Side-chain choices in a minibinder for a Foxborovirus minor tail protein

An exposed strand poses a double chemical problem: its backbone needs hydrogen-bond partners, while its mixed greasy and polar side chains need compatible neighbours. The minor tail protein of Foxborovirus presents such a site, here to a 93-residue minibinder. All structures and outcomes below are computed, and none has been confirmed by experiment.

Target sequence: MMYQETTVFYHSKAQEPRAHPSWHVQYPTGSAPLVPRVGDHVESSGLRPVLKVSWSMHVNRPGRTLINVELGAPE

Starting binder: SDLFEAFAPGGKGDGSVAIEMDPDEEKVEKKLRAALKKNPKIVRVQNPVPFSDTTEEFDELGARQERMLLRILKKVLKPGQEVDVFLNIIQKN

In silico complex, binder last:
């Protein structure tokens, strides 16, 4: 159980005509975050494909991980 | 939201510098020294991997590379130099 505090952000790709409001899920230290993969589908104002996932870690201020999930158009 | 902006790729003109991760620590140190000479506010270390596996594998990779970057920063940061260093692991297509 070595998971850092993690926030998973969900946002629409740039210029998406059917954009959804951005939202996030916060996981405390020690909780395994639920993180989708490219090609998965996520419900966010319609069922949307995951286009991109990135992990960002602040190296010199440790203890937090930020995950950005970019979603496509609803299907 | 301030943390989201700090972590997000590529604020243009915001004093950020991007470098690519390398498995060879000496090459990463060289790149980081060159980046830090520009007195950036942010350094983004990019690791675009075709990594299709689990969160555990990302966590292990991230922890290893974070430790490497911390070792390097202890050697190369000047006293009082304020910079935020981010490790970005990017899964795409």
């Amino acid at each position: 159980m070595m998971y850092q505090e993690t926030t998973v952000f969900y946002h629409s790709k740039a210029q998406e005509p059917r954009a959804h409001p951005s939202w996030h899920v916060q996981y405390p230290t020690g909780s395994a975050p639920l993180v989708p993969r490219v090609g998965d589908h996520v419900e966010s104002s319609g069922l949307r494909p995951v286009l991109k996932v990135s992990w960002s870690m602040h190296v010199n201020r440790p203890g937090r991980t930020l995950i950005n999930v970019e979603l496509g158009a609803p299907e | 939201s301030d943390l989201f902006e700090a972590f997000a790729p590529g604020g243009k003109g915001d004093g950020s510098v991007a470098i690519e991760m390398d498995p060879d620590e000496e090459k990463v140190e060289k790149k980081l020294r060159a980046a830090l000479k520009k007195n950036p506010k942010i350094v983004r270390v990019q690791n675009p991997v075709p990594f299709s596996d689990t969160t555990e594998e990302f966590d292990e990779l991230g922890a290893r590379q974070e430790r490497m970057l911390l070792r390097i920063l202890k050697k190369v940061l000047k006293p009082g130099q304020e910079v935020d260093v981010f490790l970005n692991i990017i899964q795409k297509n």

The binder pairs its third strand with the target's backbone from Val53 to Val59, and its first and third helices rest against nearby side chains. Each design is made from, and compared with, the template, meaning the best design so far.

What happens on changing aspartate 53 to methionine in a binder loop? The design ranks better and becomes the template. Asp53 only grazes the target's Arg37, and Met53 instead brushes its Trp55, while binder Gln91 loses a hydrogen bond to the target's Val38 backbone. A nonpolar side chain may suit the tryptophan, but such light contacts explain little.

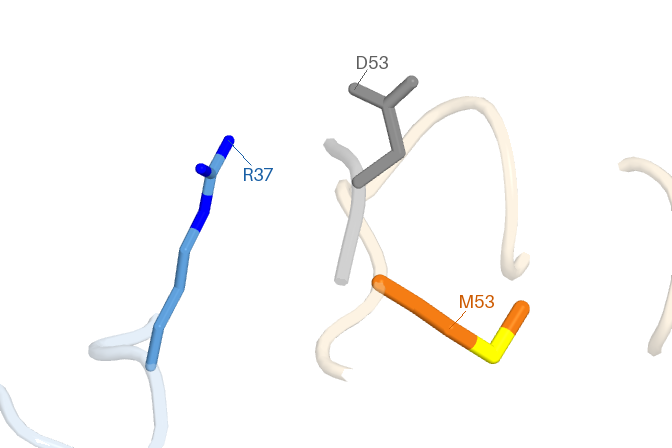
Aspartate 53 to methionine, with the old side chain gray, the new one orange and the target's Arg37 blue. Only one of the repeated predictions is pictured each time, with dashes for its possible hydrogen bonds; the discussion ignores those that don't recur across predictions.

Does a charge reversal in the binder's tail, lysine 92 to glutamate, matter? The ranking is about the same, so the template stays. Both side chains lie against the target's Lys52, which suggests that charge counts for little in this contact.

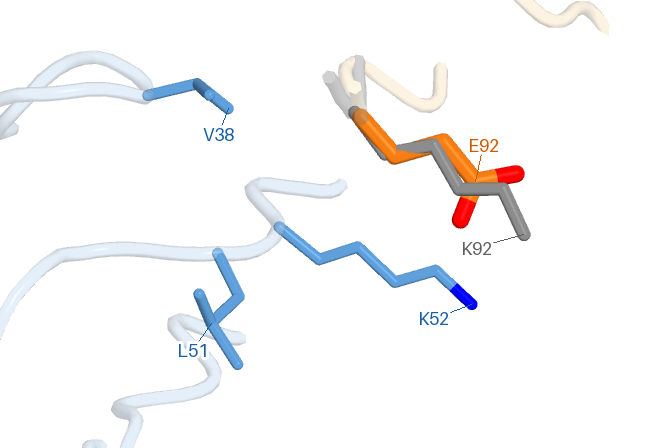
Lysine 92 to glutamate, with target Val38, Leu51 and Lys52.

How does alanine 6 to asparagine fare in the binder's first helix? It is predicted to bind more weakly and is dropped. Ala6 lightly touches the target's Leu66, whereas Asn6 has no lasting partner. A polar amide may be a poorer neighbour for leucine.

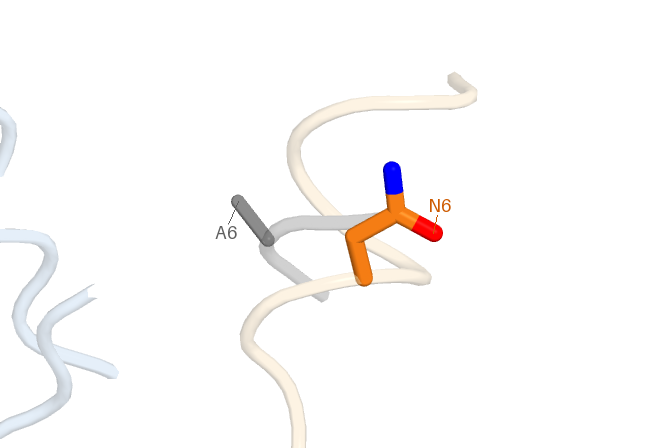
Alanine 6 to asparagine, with the old binder laid onto the new pose and no target residue near enough to draw.

What of phenylalanine 86 to threonine in the binder's pairing strand? This replacement is expected to reduce affinity, and Phe86 stays. Either residue contacts the target's His58, but a broad ring probably covers histidine better than small threonine does. An added contact between binder Phe7 and target Ser56 does not compensate.

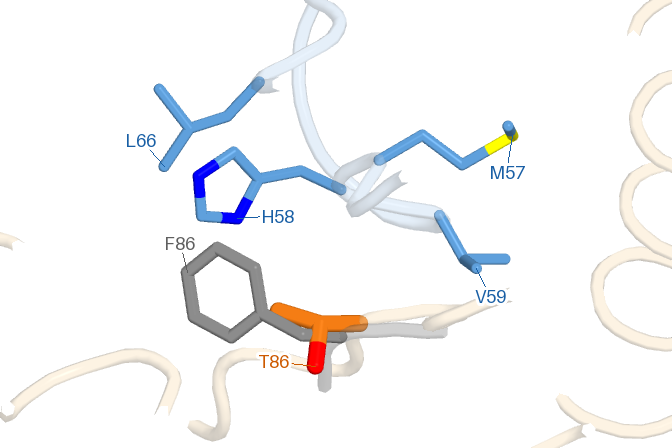
Phenylalanine 86 to threonine, with target Met57, His58, Val59 and Leu66.

What follows from leucine 70 to arginine in the binder's third helix? The design ranks worse and is set aside. Leu70 sits against the target's Val59, which Arg70 hardly reaches, so trading a greasy contact for a charge is the likely cost. Elsewhere, binder Ile89 gains target Trp55, and binder Leu3 loses target Phe9.

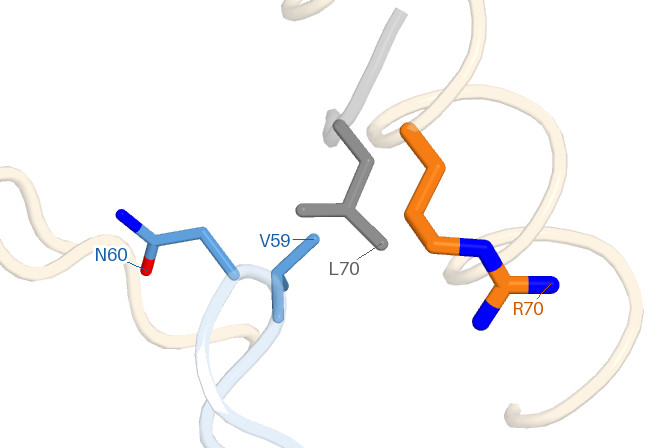
Leucine 70 to arginine, with target Val59 and Asn60.

And aspartate 2 to serine, at the start of the binder's first helix? Weaker binding is predicted, so Asp2 remains. Neither residue makes steady contact with the target. Binder Ile89 and Leu3 shift as in the previous design, but the contacts offer no clear explanation.

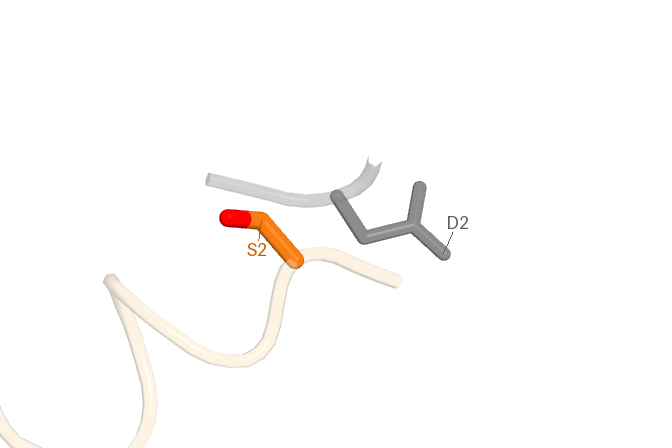
Aspartate 2 to serine, with the old binder overlaid on the new pose and no target residue close enough to show.

What comes of pairing leucine 3 to methionine, in the binder's first helix, with glutamine 91 to tyrosine, in its pairing strand? The design ranks far worse and is discarded. In the template, Leu3 meets the target's Phe9, while Gln91 leans on the target's Val38 and bonds backbone to backbone with its Val53. The new binder cannot be placed reliably, so its contacts are unknown, and neither replacement can be blamed alone.

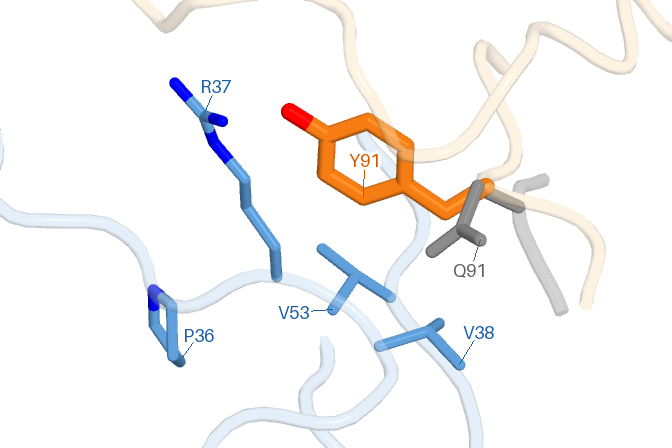
Glutamine 91 to tyrosine, with target Pro36, Arg37, Val38 and Val53.

Does the binder's strand distinguish between isomers, as in isoleucine 89 to leucine? The leucine design is predicted to bind more weakly, and Ile89 is kept. Both hold the backbone hydrogen bond with target Trp55, though binder Gln91 gains packing against target Val53 and binder Leu3 leaves target Phe9. Isoleucine branches close to the backbone and favors strands, which may account for the difference.

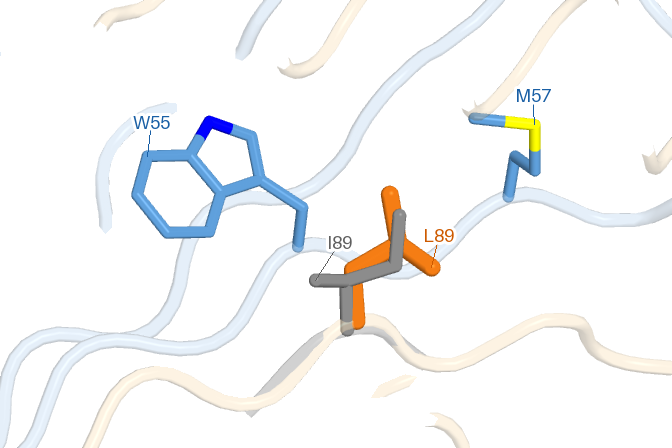
Isoleucine 89 to leucine, with target Trp55 and Met57.

How do leucine 3 to phenylalanine and leucine 73 to phenylalanine, in the binder's first and third helices, fare together? They are expected to reduce affinity, and neither is kept. Position 3 leaves the target's Phe9 for its Met57, His58, Arg64, Thr65 and Leu66. Phe73 skims target Val59, as leucine does, and also Asn60. Further contacts appear elsewhere, so touching more of the target does not ensure a better rank, and the cause of the decline is unclear.

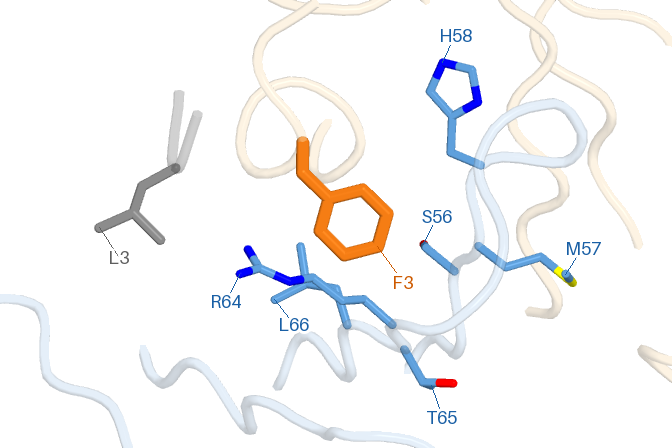
Leucine 3 to phenylalanine, with the old binder laid onto the new pose beside target Met57, His58, Arg64, Thr65 and Leu66.

What does phenylalanine 58 to isoleucine do in the binder's third helix? Tighter binding is predicted, and this becomes the template. Phe58 touches the target's Trp55 and Thr65, while Ile58 keeps only Trp55. Binder Ile89 now reaches target Met57, and binder Gln91 trades target Val38 for Trp55. The smaller side chain may let the strand settle closer.

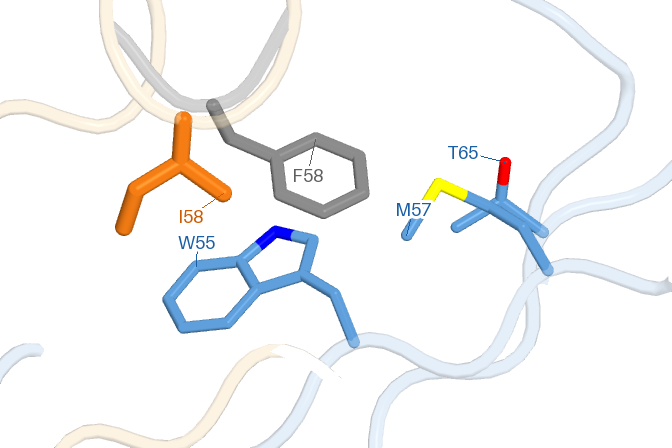
Phenylalanine 58 to isoleucine, with target Trp55, Met57 and Thr65.

Further along that helix, what about glutamate 66 to valine? It ranks better and is carried forward. Glu66 lies against the target's Val59, and Val66 covers both that residue and Met57, while binder Leu70 picks up target Asn60. This greasy patch probably prefers a hydrocarbon to a carboxylate, which is costly to remove from water.

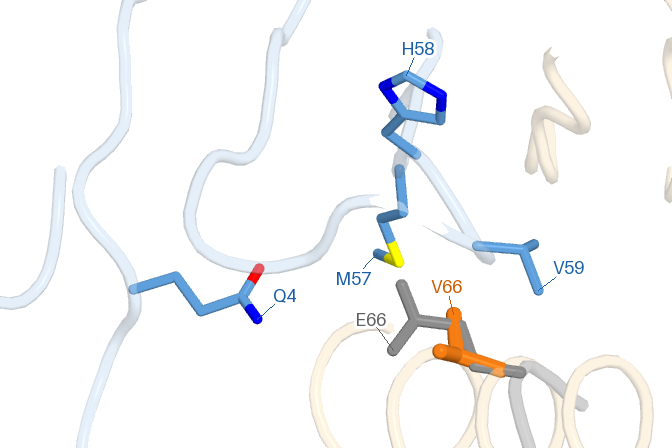
Glutamate 66 to valine, with target Gln4, Met57, His58 and Val59.

How does the binder's pairing strand respond to aspartate 84 to glycine? Affinity is expected to fall, so the template is unchanged. Asp84 rests on and hydrogen-bonds to the target's His58 and forms a salt bridge with its Arg61. Glycine merely brushes target His58 and Asn60, and binder Leu70 loses Asn60. The missing polar interactions and a looser backbone are both plausible causes.

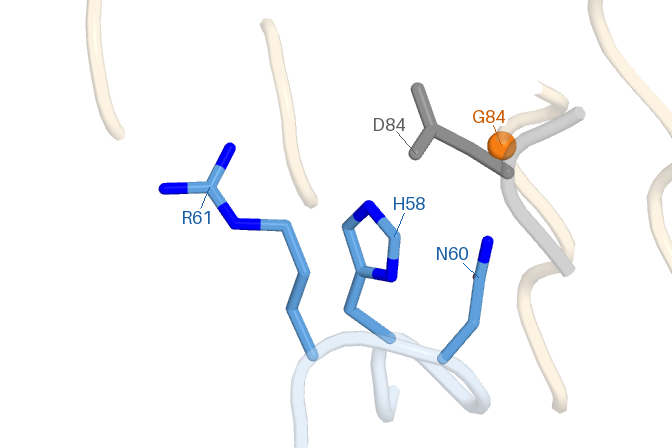
Aspartate 84 to glycine, with target His58, Asn60 and Arg61.

What is the effect of isoleucine 90 to leucine in the same strand? The design ranks worse and is not retained. Both residues contact the target's Lys52 and Ser54, so the partners do not explain it. As at position 89, isoleucine's preference for strands may matter.

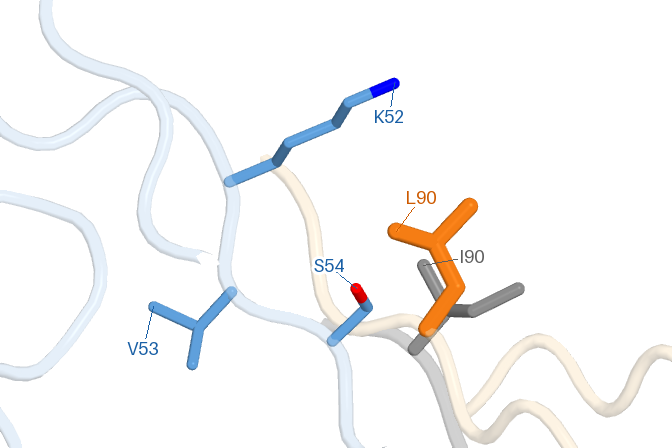
Isoleucine 90 to leucine, with target Lys52, Val53 and Ser54.

What happens with leucine 69 to glutamate in the binder's third helix? Predicted binding is essentially unchanged, and the template keeps Leu69. Either side chain meets target Val59, although binder Asn93 loses its backbone bond with target Leu51. Glutamate may touch the valine with its carbon stem while leaving its charge in water.

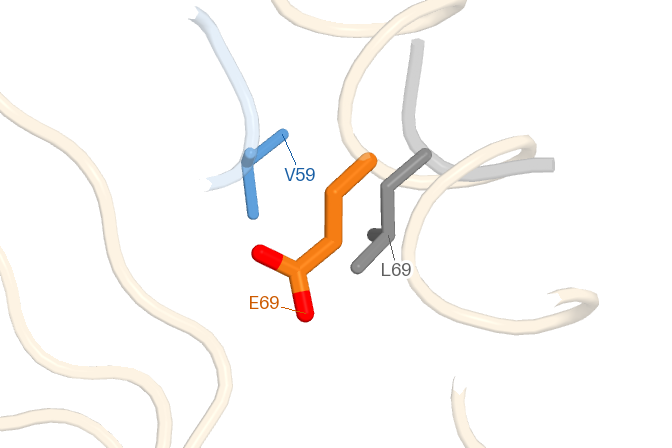
Leucine 69 to glutamate, with target Val59.

How about phenylalanine 51 to proline in a binder loop, together with aspartate 59 to arginine in the third helix? The pair is expected to enhance affinity, and both enter the template. Pro51 preserves a backbone hydrogen bond to target Arg37. Arg59 lies against the target's Tyr3 and Trp55, which Asp59 only grazes. Binder Ser52 gains a backbone bond to target Arg37 and binder Thr55 meets target Trp55, while the Asn93 bond to target Leu51 is lost. Arginine suits aromatic faces and proline may stiffen the loop, but their contributions cannot be separated.

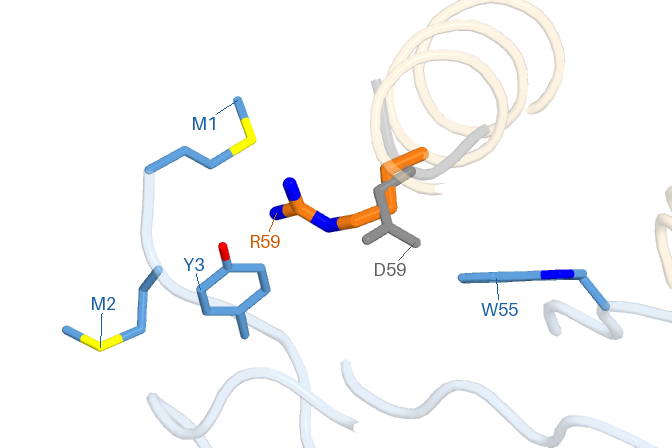
Aspartate 59 to arginine, with target Met1, Met2, Tyr3 and Trp55.

Where does glutamine 91 to tryptophan, in the binder's pairing strand, rank? It ranks worse, and Gln91 stays. Trp91 keeps the backbone bond with target Val53 and adds packing against target Arg37, Val53 and Trp55. Despite other gains, binder Ser52, Arg59 and Lys92 lose contacts with target Arg37, Trp55 and Lys52, respectively. The bulky ring appears to displace its neighbours.

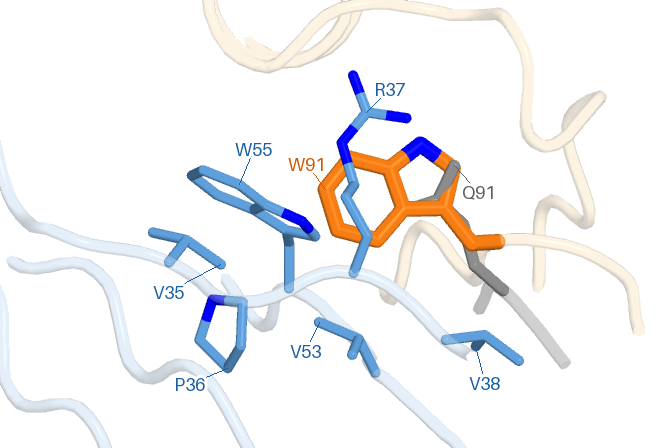
Glutamine 91 to tryptophan, with target Arg37, Val38, Val53 and Trp55.

What results from arginine 59 to asparagine in the binder's third helix, with lysine 92 to isoleucine in its tail? The design is predicted to bind more tightly and becomes the template. Asn59 retains the target's Tyr3 and Trp55 and adds a hydrogen bond to its Met2 backbone. Ile92, like lysine, rests on target Lys52. Binder Thr55 gains target Pro33, while binder residues 51 to 53 give up their backbone bonds to target Arg37. The new hydrogen bond or a better fit against the lysine's carbon stem could contribute, but neither replacement is tested alone.

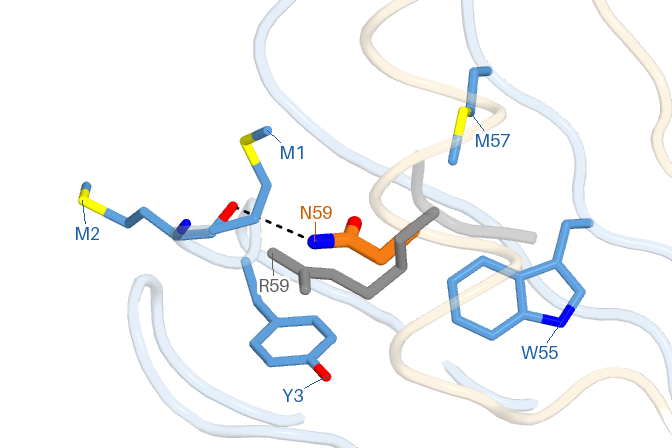
Arginine 59 to asparagine, with target Met1, Met2, Tyr3, Trp55 and Met57.

Which design is best overall? This last template ranks far better than the start and has a confidently predicted interface. It carries Pro51, Met53, Ile58, Asn59, Val66 and Ile92.

Final binder: SDLFEAFAPGGKGDGSVAIEMDPDEEKVEKKLRAALKKNPKIVRVQNPVPPSMTTEEINELGARQVRMLLRILKKVLKPGQEVDVFLNIIQIN

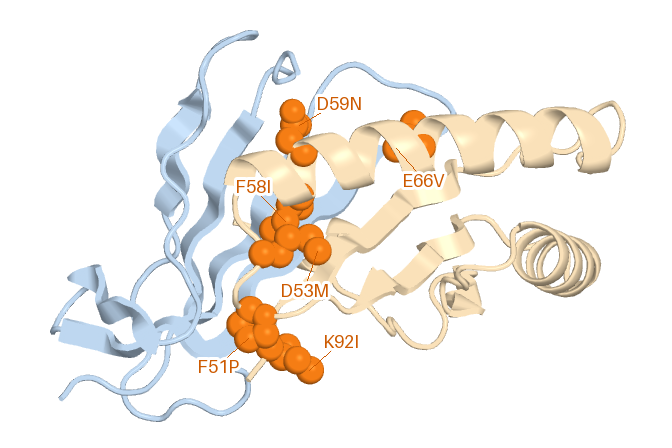
The final complex, with the target pale blue, the binder pale orange and the side chains that differ from the start as orange spheres.

What, then, does this target want? The predictions favor a binder strand whose positions 85, 87, 89 and 91 pair with the target's backbone. Along it they prefer aspartate at 84 and an aromatic ring at 86, both beside target His58, isoleucine at 89 and 90, and glutamine over a large ring at 91. In the binder's third helix they favor aliphatic side chains at 58, 66 and 70, facing the target from Trp55 to Asn60. Methionine is preferred to aspartate at binder position 53, while Pro51, Asn59 and Ile92 have support only from paired replacements.

Glutamate is tolerated at binder positions 69 and 92, but the predictions argue against it at 66, and against arginine at 70 or glycine at 84. Every design that alters the first helix ranks worse, and added bulk is no sure gain even when it brings new contacts.